Changing a minibinder against the regulator HspR

The binder covers a mostly helical surface of HspR, a MerR family transcriptional regulator and heat shock protein from Armatimonadota, where nonpolar side chains lie among charged and polar ones. It is 91 residues long and meets this surface with its first and third helices.

Target sequence: MPHNENEPVYVISVAARLAGLPCWVLRVLDQEGIVVPRRTDSNRRLYSDSDIVTLARVRHLTEERGVNIAGVKVILELEQERVVEQERTESNQQNDLPIPRQD

Starting binder: SEEEDGDDDSEEGRRLLEALNDFPEDAFERIRKIKDLEEKERELEKLKRKLKKILKAVRKRRRLKKVTKLAINVVEYLLLVVREARRREAQ

The two are predicted to dock like this:
């Protein structure tokens, strides 16, 4: 099965290591609705590659740019709005299904 | 005298980093379970004061300073959330 960047694959300890953030920060970001991973049936957090990129962005904004968490939340919300707009545009361009195939 | 790694994390620094990783988590989980918002705010302010003392102690250790600043940053955000919630309860 193809693994896409939105597939939830990483447990919190791995995601924290990959993002360069402490685990407790990931938990706070989830609980505050800032970076929300998917959950397993047993309620364990699973992070996708896209989540890891976002978490690394949080680290960069706080560590290198000195942005407080409230500012990070706003920046991520604005970035998410752009991603949603781009996906909607691309989906509309692909509404002509199925795509013809040539033998 | 010039052999000191000015921004290195020695074994002591690694132990402090590990303690900071565990310390905020234990305190955060306890504080998260507090239902009374006034008590929750007081506990977050107490945690912030502890973190500021730690920040002074690790000021010359670059990685520990960054982690401590991040923890303070998170606590300040949680204080904003709790204070807003208290204002709404007063209405």
């Amino acid at each position: 099965m193809p693994h896409n960047e939105n597939e939830p694959v990483y447990v919190i300890s791995v995601a924290a290591r990959l993002a360069g953030l402490p685990c407790w920060v990931l938990r706070v970001l989830d609980q505050e609705g800032i970076v929300v991973p998917r959950r397993t049936d047993s309620n364990r957090r699973l992070y996708s590659d896209s989540d890891i990129v976002t978490l690394a962005r949080v680290r960069h904004l706080t560590e290198e740019r000195g942005v407080n968490i409230a500012g990070v939340k706003v920046i991520l919300e604005l970035e998410q709005e752009r991603v949603v707009e781009q996906e909607r545009t691309e989906s509309n361009q692909q509404n002509d299904l199925p795509i013809p195939r040539q033998d | 005298s010039e052999e000191e790694d000015g921004d290195d994390d020695s074994e002591e620094g690694r132990r402090l980093l590990e303690a900071l990783n565990d310390f905020p988590e234990d305190a955060f989980e306890r504080i998260r379970k507090i239902k009374d918002l006034e008590e929750k705010e007081r506990e977050l302010e107490k945690l912030k004061r502890k973190l500021k003392k730690i920040l002074k102690a690790v000021r010359k250790r670059r990685r520990l300073k960054k982690v401590t600043k991040l923890a303070i940053n998170v606590v300040e955000y949680l204080l904003l959330v709790v204070r807003e919630a208290r204002r709404r309860e007063a209405q």

All structures and outcomes here are computed, not measured, with each effect derived by comparing predicted interfaces. Each round makes changes to the binder that is the running best, and they carry forward only where stated.

Q: What do N to F at position 21 and E to L at position 25 do to the binder's affinity?

A: They lower the predicted affinity. In the first helix, binder N21 only grazes target W24, and F21 instead rests against target P22. Binder L25 still touches target W24 but cannot make E25's salt bridge to target R27, which may be the cost.

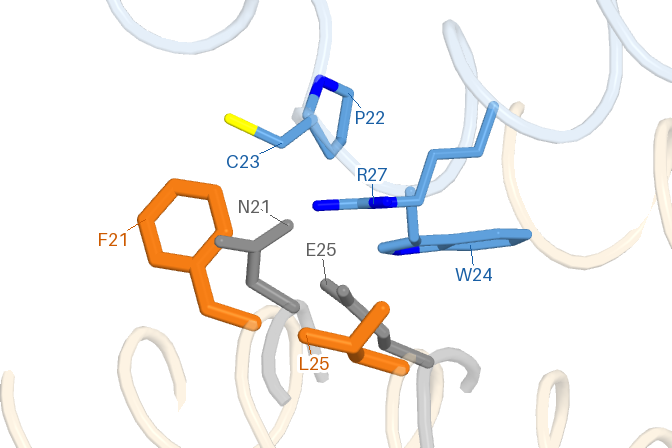
Binder changes E25L and N21F near target P22, W24 and R27, with old side chains gray, new ones orange and target residues blue. These views use one predicted model apiece and draw its polar contacts as dashes; only those that persist from model to model count as bonds in the text.

Q: N to F at position 21, E to R at position 25 and L to Q at position 70 make a better binder. Agree or disagree?

A: Disagree; predicted binding is far worse, and the variant has no reliable placement. Binder R25 would bring a positive charge toward target R27. In the third helix, polar Q70 replaces a leucine lying against target V25 and T62. Either could contribute.

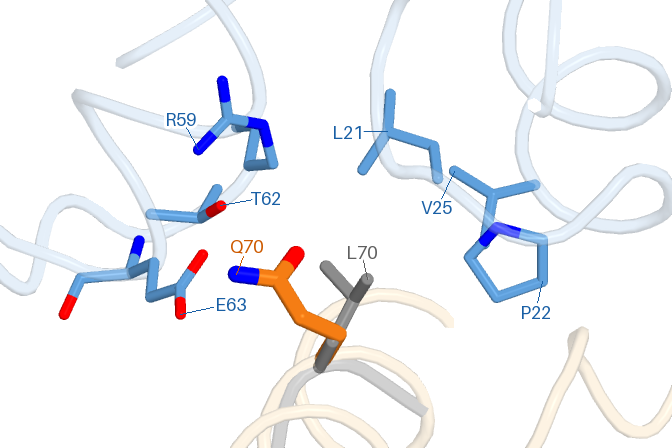
Binder change L70Q, laid onto the earlier design's pose, near target V25 and T62.

Q: Are E to D at position 25 and Y to M at position 77 likely to hurt the interaction?

A: Yes, badly, in the prediction, which leaves the binder's position uncertain. Binder D25 keeps the charge on a shorter side chain. Binder Y77 spreads its ring across target E32, I34, I69 and A70, and a flexible methionine may be a poor substitute.

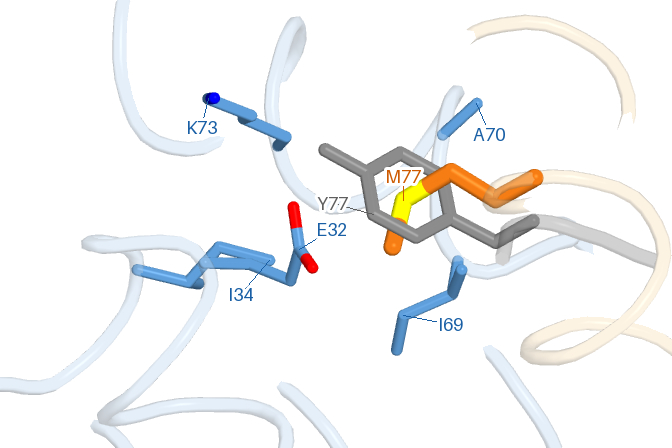
Binder change Y77M near target E32, I34, I69 and A70.

Q: With E to D at position 25 and Y to F at position 77, would the binder lose grip?

A: Yes, its modelled grip loosens. Binder D25 keeps the salt bridge to target R27, and F77 keeps the tyrosine's neighbors, so the contacts do not explain the loss. With D25 common to both, though, F77 fares better than M77, suggesting that a ring suits this site.

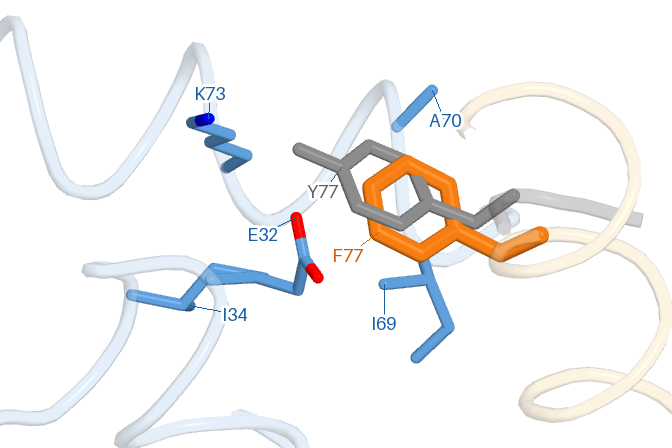
Binder change Y77F near target E32, I34, I69 and A70.

Q: Give a verdict on R to H at position 32 with N to L at position 73: tighter, looser or the same?

A: Tighter, as predicted, and both changes enter the running best. Binder H32, in the first helix, settles against target Q31, which the arginine hardly reached. Binder L73, in the third, gives up hydrogen bonds to the backbone of target V67 and I69 and lies against target T62 and N68. Closer packing may outweigh those bonds, though neither change is tested alone.

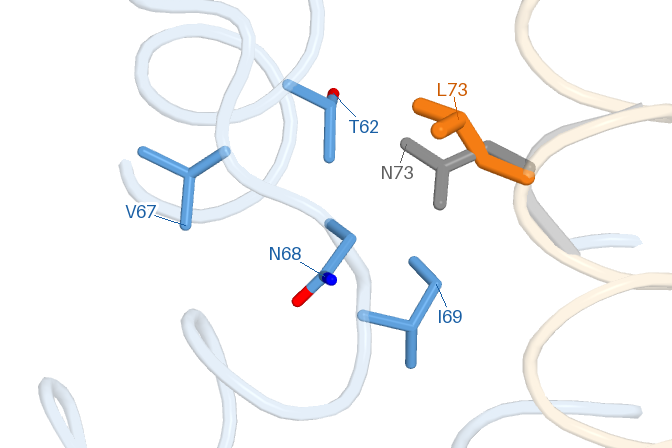
Binder change N73L near target T62, V67, N68 and I69.

Q: Is the interaction likely to be reinforced by H to N at position 32 and L to V at position 73?

A: No, it is predicted to be severely undermined. Binder N32 gains a hydrogen bond to target Q31, and binder L70 now meets target P22. However, the shorter V73 touches target I69 in place of T62 and N68, so it may lack the necessary reach.

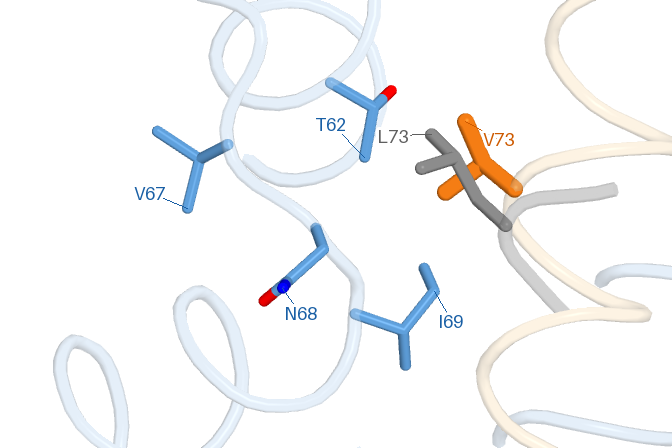
Binder change L73V near target T62, N68 and I69.

Q: What do K to R at position 66 and Y to H at position 77 do to affinity?

A: Computed affinity falls sharply. Binder R66 leans more on target E63 but comes near target R59, a like charge. Binder H77 hydrogen-bonds to target E32 while losing target I34 and A70. Both repulsion and lost nonpolar cover are plausible causes.

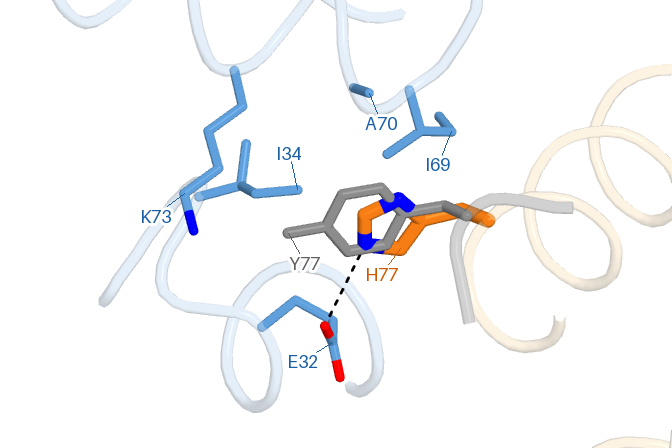
Binder change Y77H near target E32, I34, I69 and A70.

Q: E to M at position 25 and V to P at position 74 improve on the running best. Agree or disagree?

A: Disagree; modelled binding is much worse, with no dependable complex. Binder M25 cannot form the salt bridge to target R27. Binder V74 sits against target W24 and V28, and proline, lacking a backbone NH, may distort the third helix there.

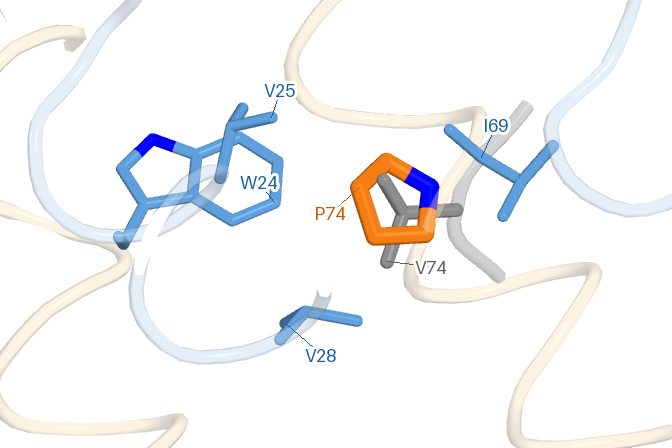
Binder change V74P near target W24 and V28.

Q: Would E to F at position 25 and E to D at position 29 harm the interaction?

A: Yes, heavy harm is predicted, and the binder cannot be placed with confidence. Binder F25 puts a bulky, uncharged ring where glutamate paired with target R27. Binder E29 only brushes target R27 and Q31, but aspartate favors helices less and could also matter.

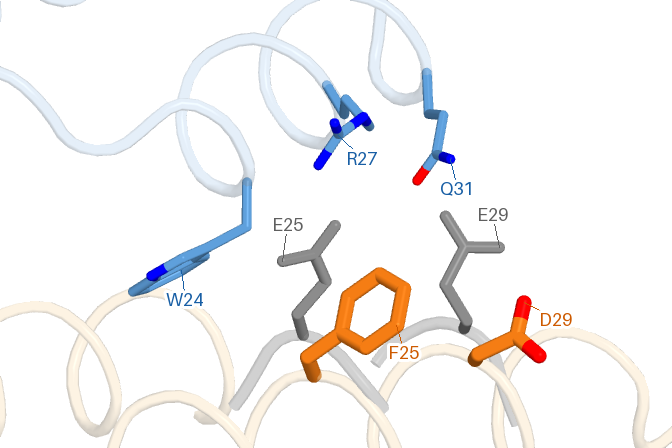
Binder changes E25F and E29D, laid onto the earlier design's pose, near target W24, R27 and Q31.

Q: Would E to Q at position 25 and V to N at position 81 loosen the binder's grip?

A: No, the predicted grip stays about the same, so the running best stands. Binder Q25 still touches target W24 and swaps the salt bridge to target R27 for a hydrogen bond. Binder N81 hydrogen-bonds to target E32, which valine scarcely met. A polar link to R27 may suffice, unless N81 masks a loss.

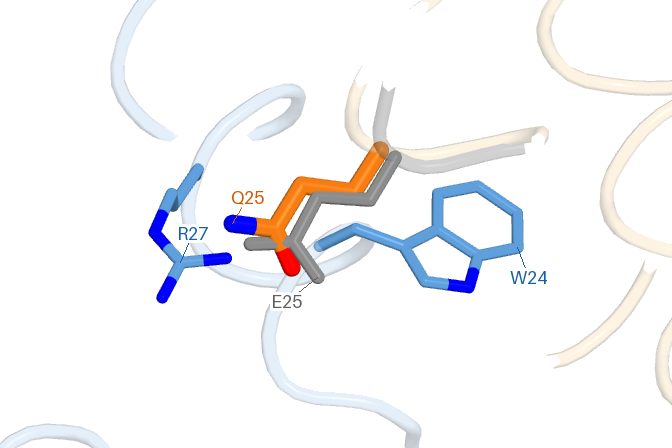
Binder change E25Q near target W24 and R27.

Q: Tighter, looser or the same with E to D at position 29, A to L at position 71 and L to I at position 78?

A: Far looser in the model, with no trustworthy arrangement. Binder A71 lies against target W24, where leucine may not fit. Isoleucine reshapes the side chain at binder position 78, which touched target E32, and D29 may weaken the first helix. Their effects cannot be separated.

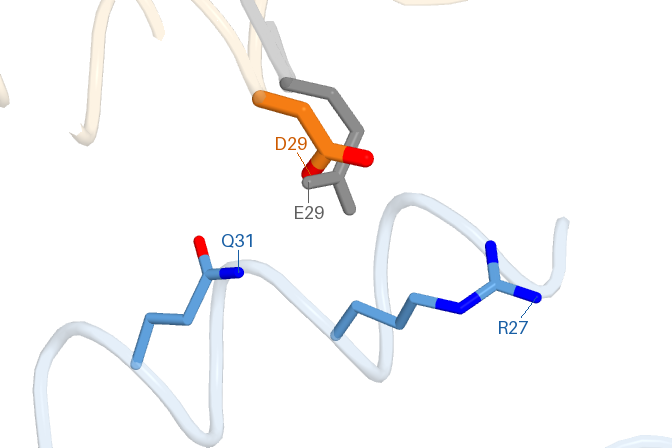
Binder change E29D, laid onto the earlier design's pose, near target R27 and Q31.

Q: Do D to E at position 5, L to M at position 17 and L to M at position 70 reinforce the interaction?

A: Yes, reinforcement is predicted, and all three carry forward. Binder positions 5, in a loop, and 17, in the first helix, make no lasting target contact. Binder M70 trades leucine's packing against target V25 for light contact with target L21, W24, V25, T62 and E63. Hydrogen bonds appear from binder E29 to target Q31 and from binder Y77 to target K73. Flexible methionine may let the helices settle differently.

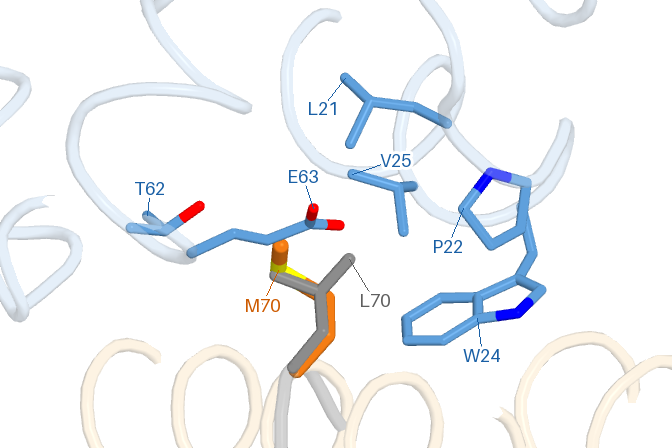
Binder change L70M near target L21, W24, V25, T62 and E63.

Q: How does affinity respond to F to L at position 28, E to S at position 29 and L to I at position 73?

A: It is predicted to drop steeply. Binder L28 touches target W24 instead of V28, and S29 loses the hydrogen bond to target Q31. Binder I73 loses target N68, as valine did, hinting that branching near the backbone fits poorly. Binder Y77's bond to target K73 also disappears.

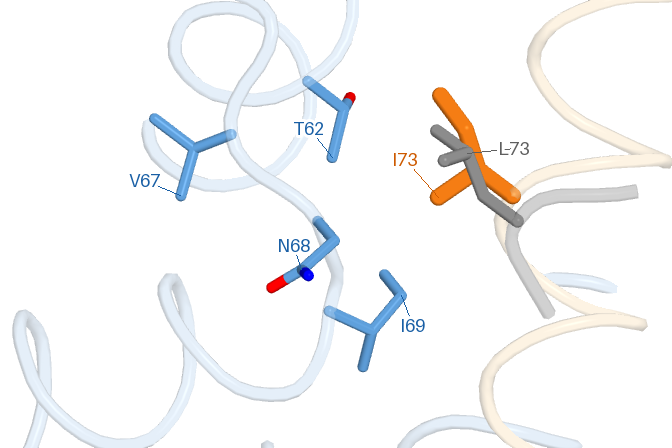
Binder change L73I near target T62, N68 and I69.

Q: P to A at position 24 and E to A at position 89 give a better binder. Agree or disagree?

A: Agree; predicted binding improves, and both join the running best. Binder A24 touches target W24 as proline did, while position 89 has no steady target contact. Binder N21 now rests against target W24 and hydrogen-bonds to it, and binder V67 meets target P22. Removing proline may relax the first helix, although that change is not isolated.

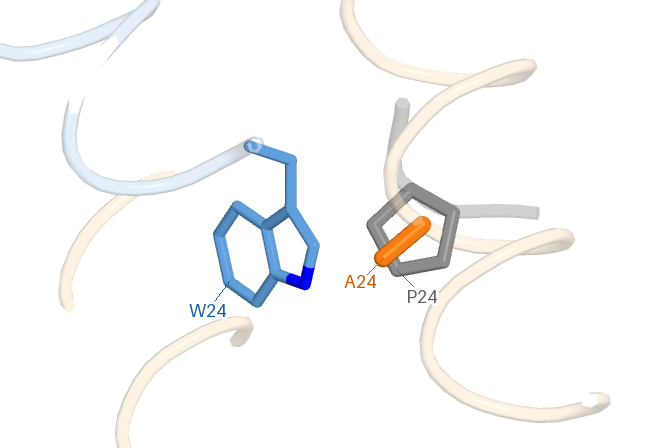
Binder change P24A beside target W24.

Q: Are L to Y at position 73 and V to N at position 81 likely to hurt binding?

A: No, predicted binding is about level, and neither is kept. Binder Y73 retains target T62 and N68, adds V67 and I69, and hydrogen-bonds to the backbone of target G66. Binder N81 again bonds to target E32. Binder M70 gains target V25, but binder V74 loses target W24, so gains and losses may cancel.

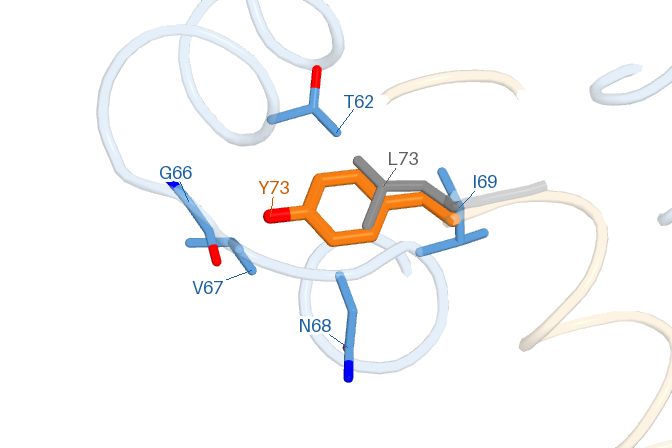
Binder change L73Y near target T62, G66, V67, N68 and I69.

Q: Would the binder lose grip with F to M at position 28 and Y to F at position 77?

A: Yes, a looser grip is expected. Binder M28 keeps target W24 but loses target V28, which the phenylalanine ring also covered. Binder F77 retains tyrosine's contacts without its hydroxyl. Either difference could be responsible.

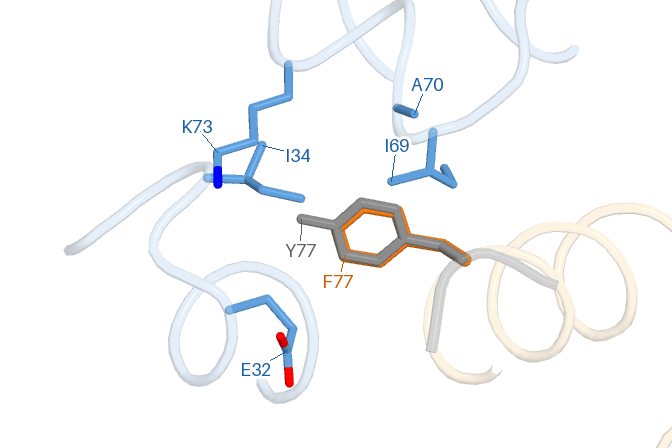
Binder change Y77F near target E32, I34, I69 and A70.

Q: What is the verdict on F to A at position 28 with H to L at position 32?

A: Looser, by prediction. Binder A28 no longer reaches target V28, and L32 only skims target V28 and Q31. The third helix picks up contacts, including binder L78 with target V28, but binder N21 leaves target W24 and binder V67 leaves target P22. Losing the ring may shift the binder's seating.

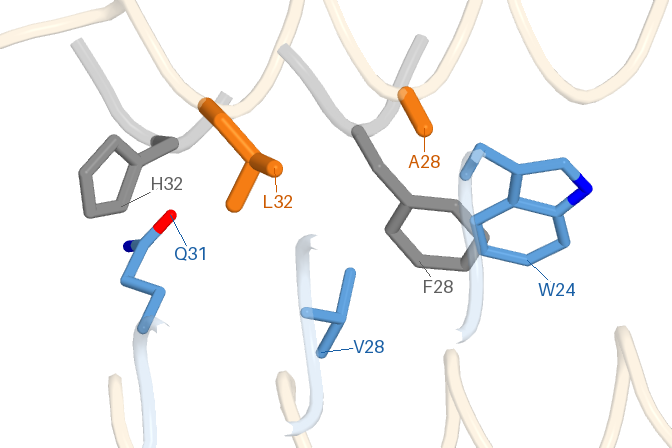
Binder changes F28A and H32L near target W24, V28 and Q31.

Q: Is the interaction reinforced by F to W at position 28 and Y to F at position 77?

A: No, it is computed to weaken. Binder W28 adds target R27 to W24 and V28, and binder M70 and V74 gain nonpolar contacts. Yet binder N21 loses target W24, and binder H32 loses target Q31. The larger ring may displace its neighbors, or the hydroxyl missing from binder F77 may matter.

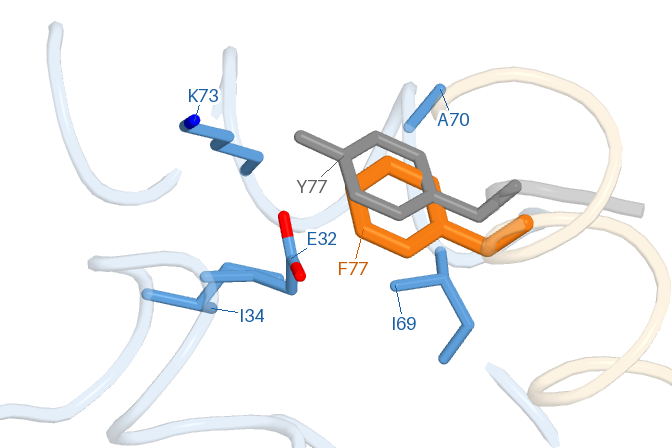
Binder change Y77F near target E32, I34, I69 and A70.

The overall best carries binder changes D5E, L17M, P24A, R32H, L70M, N73L and E89A. It is predicted to bind far better than the start, with a confidently modelled interface.

Final binder: SEEEEGDDDSEEGRRLMEALNDFAEDAFERIHKIKDLEEKERELEKLKRKLKKILKAVRKRRRLKKVTKMAILVVEYLLLVVREARRRAAQ

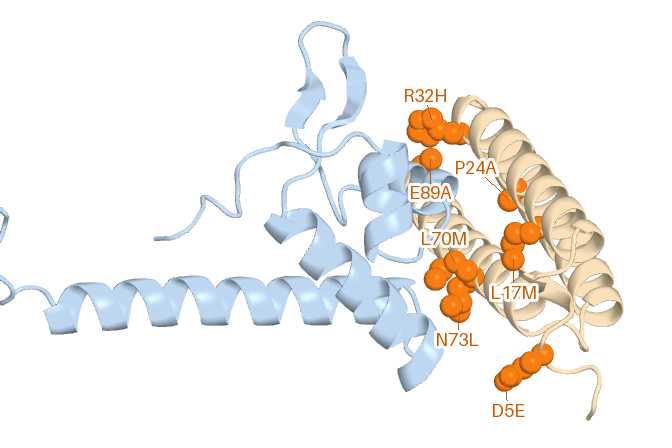
The whole final complex, with the target pale blue, the binder pale orange and side chains that differ from the start as orange spheres.

The predictions favor a binder that surrounds target W24 and V28, with phenylalanine at position 28, valine at 74, small alanines at 24 and 71, and asparagine at 21 to hydrogen-bond with W24. Binder position 25 suits glutamate, or perhaps glutamine, facing target R27, and histidine at 32 fits against target Q31. Along the binder's third helix, they favor methionine at 70 by target T62, leucine or possibly tyrosine at 73 reaching target T62 and N68, tyrosine at 77 across target E32, I34, I69 and A70, and leucine at 78 by target E32.

They disfavor nonpolar or positive side chains at binder position 25, valine or isoleucine at 73, proline at 74, and the replacements tried for F28 and Y77. Because every change came with others, these preferences remain inferences.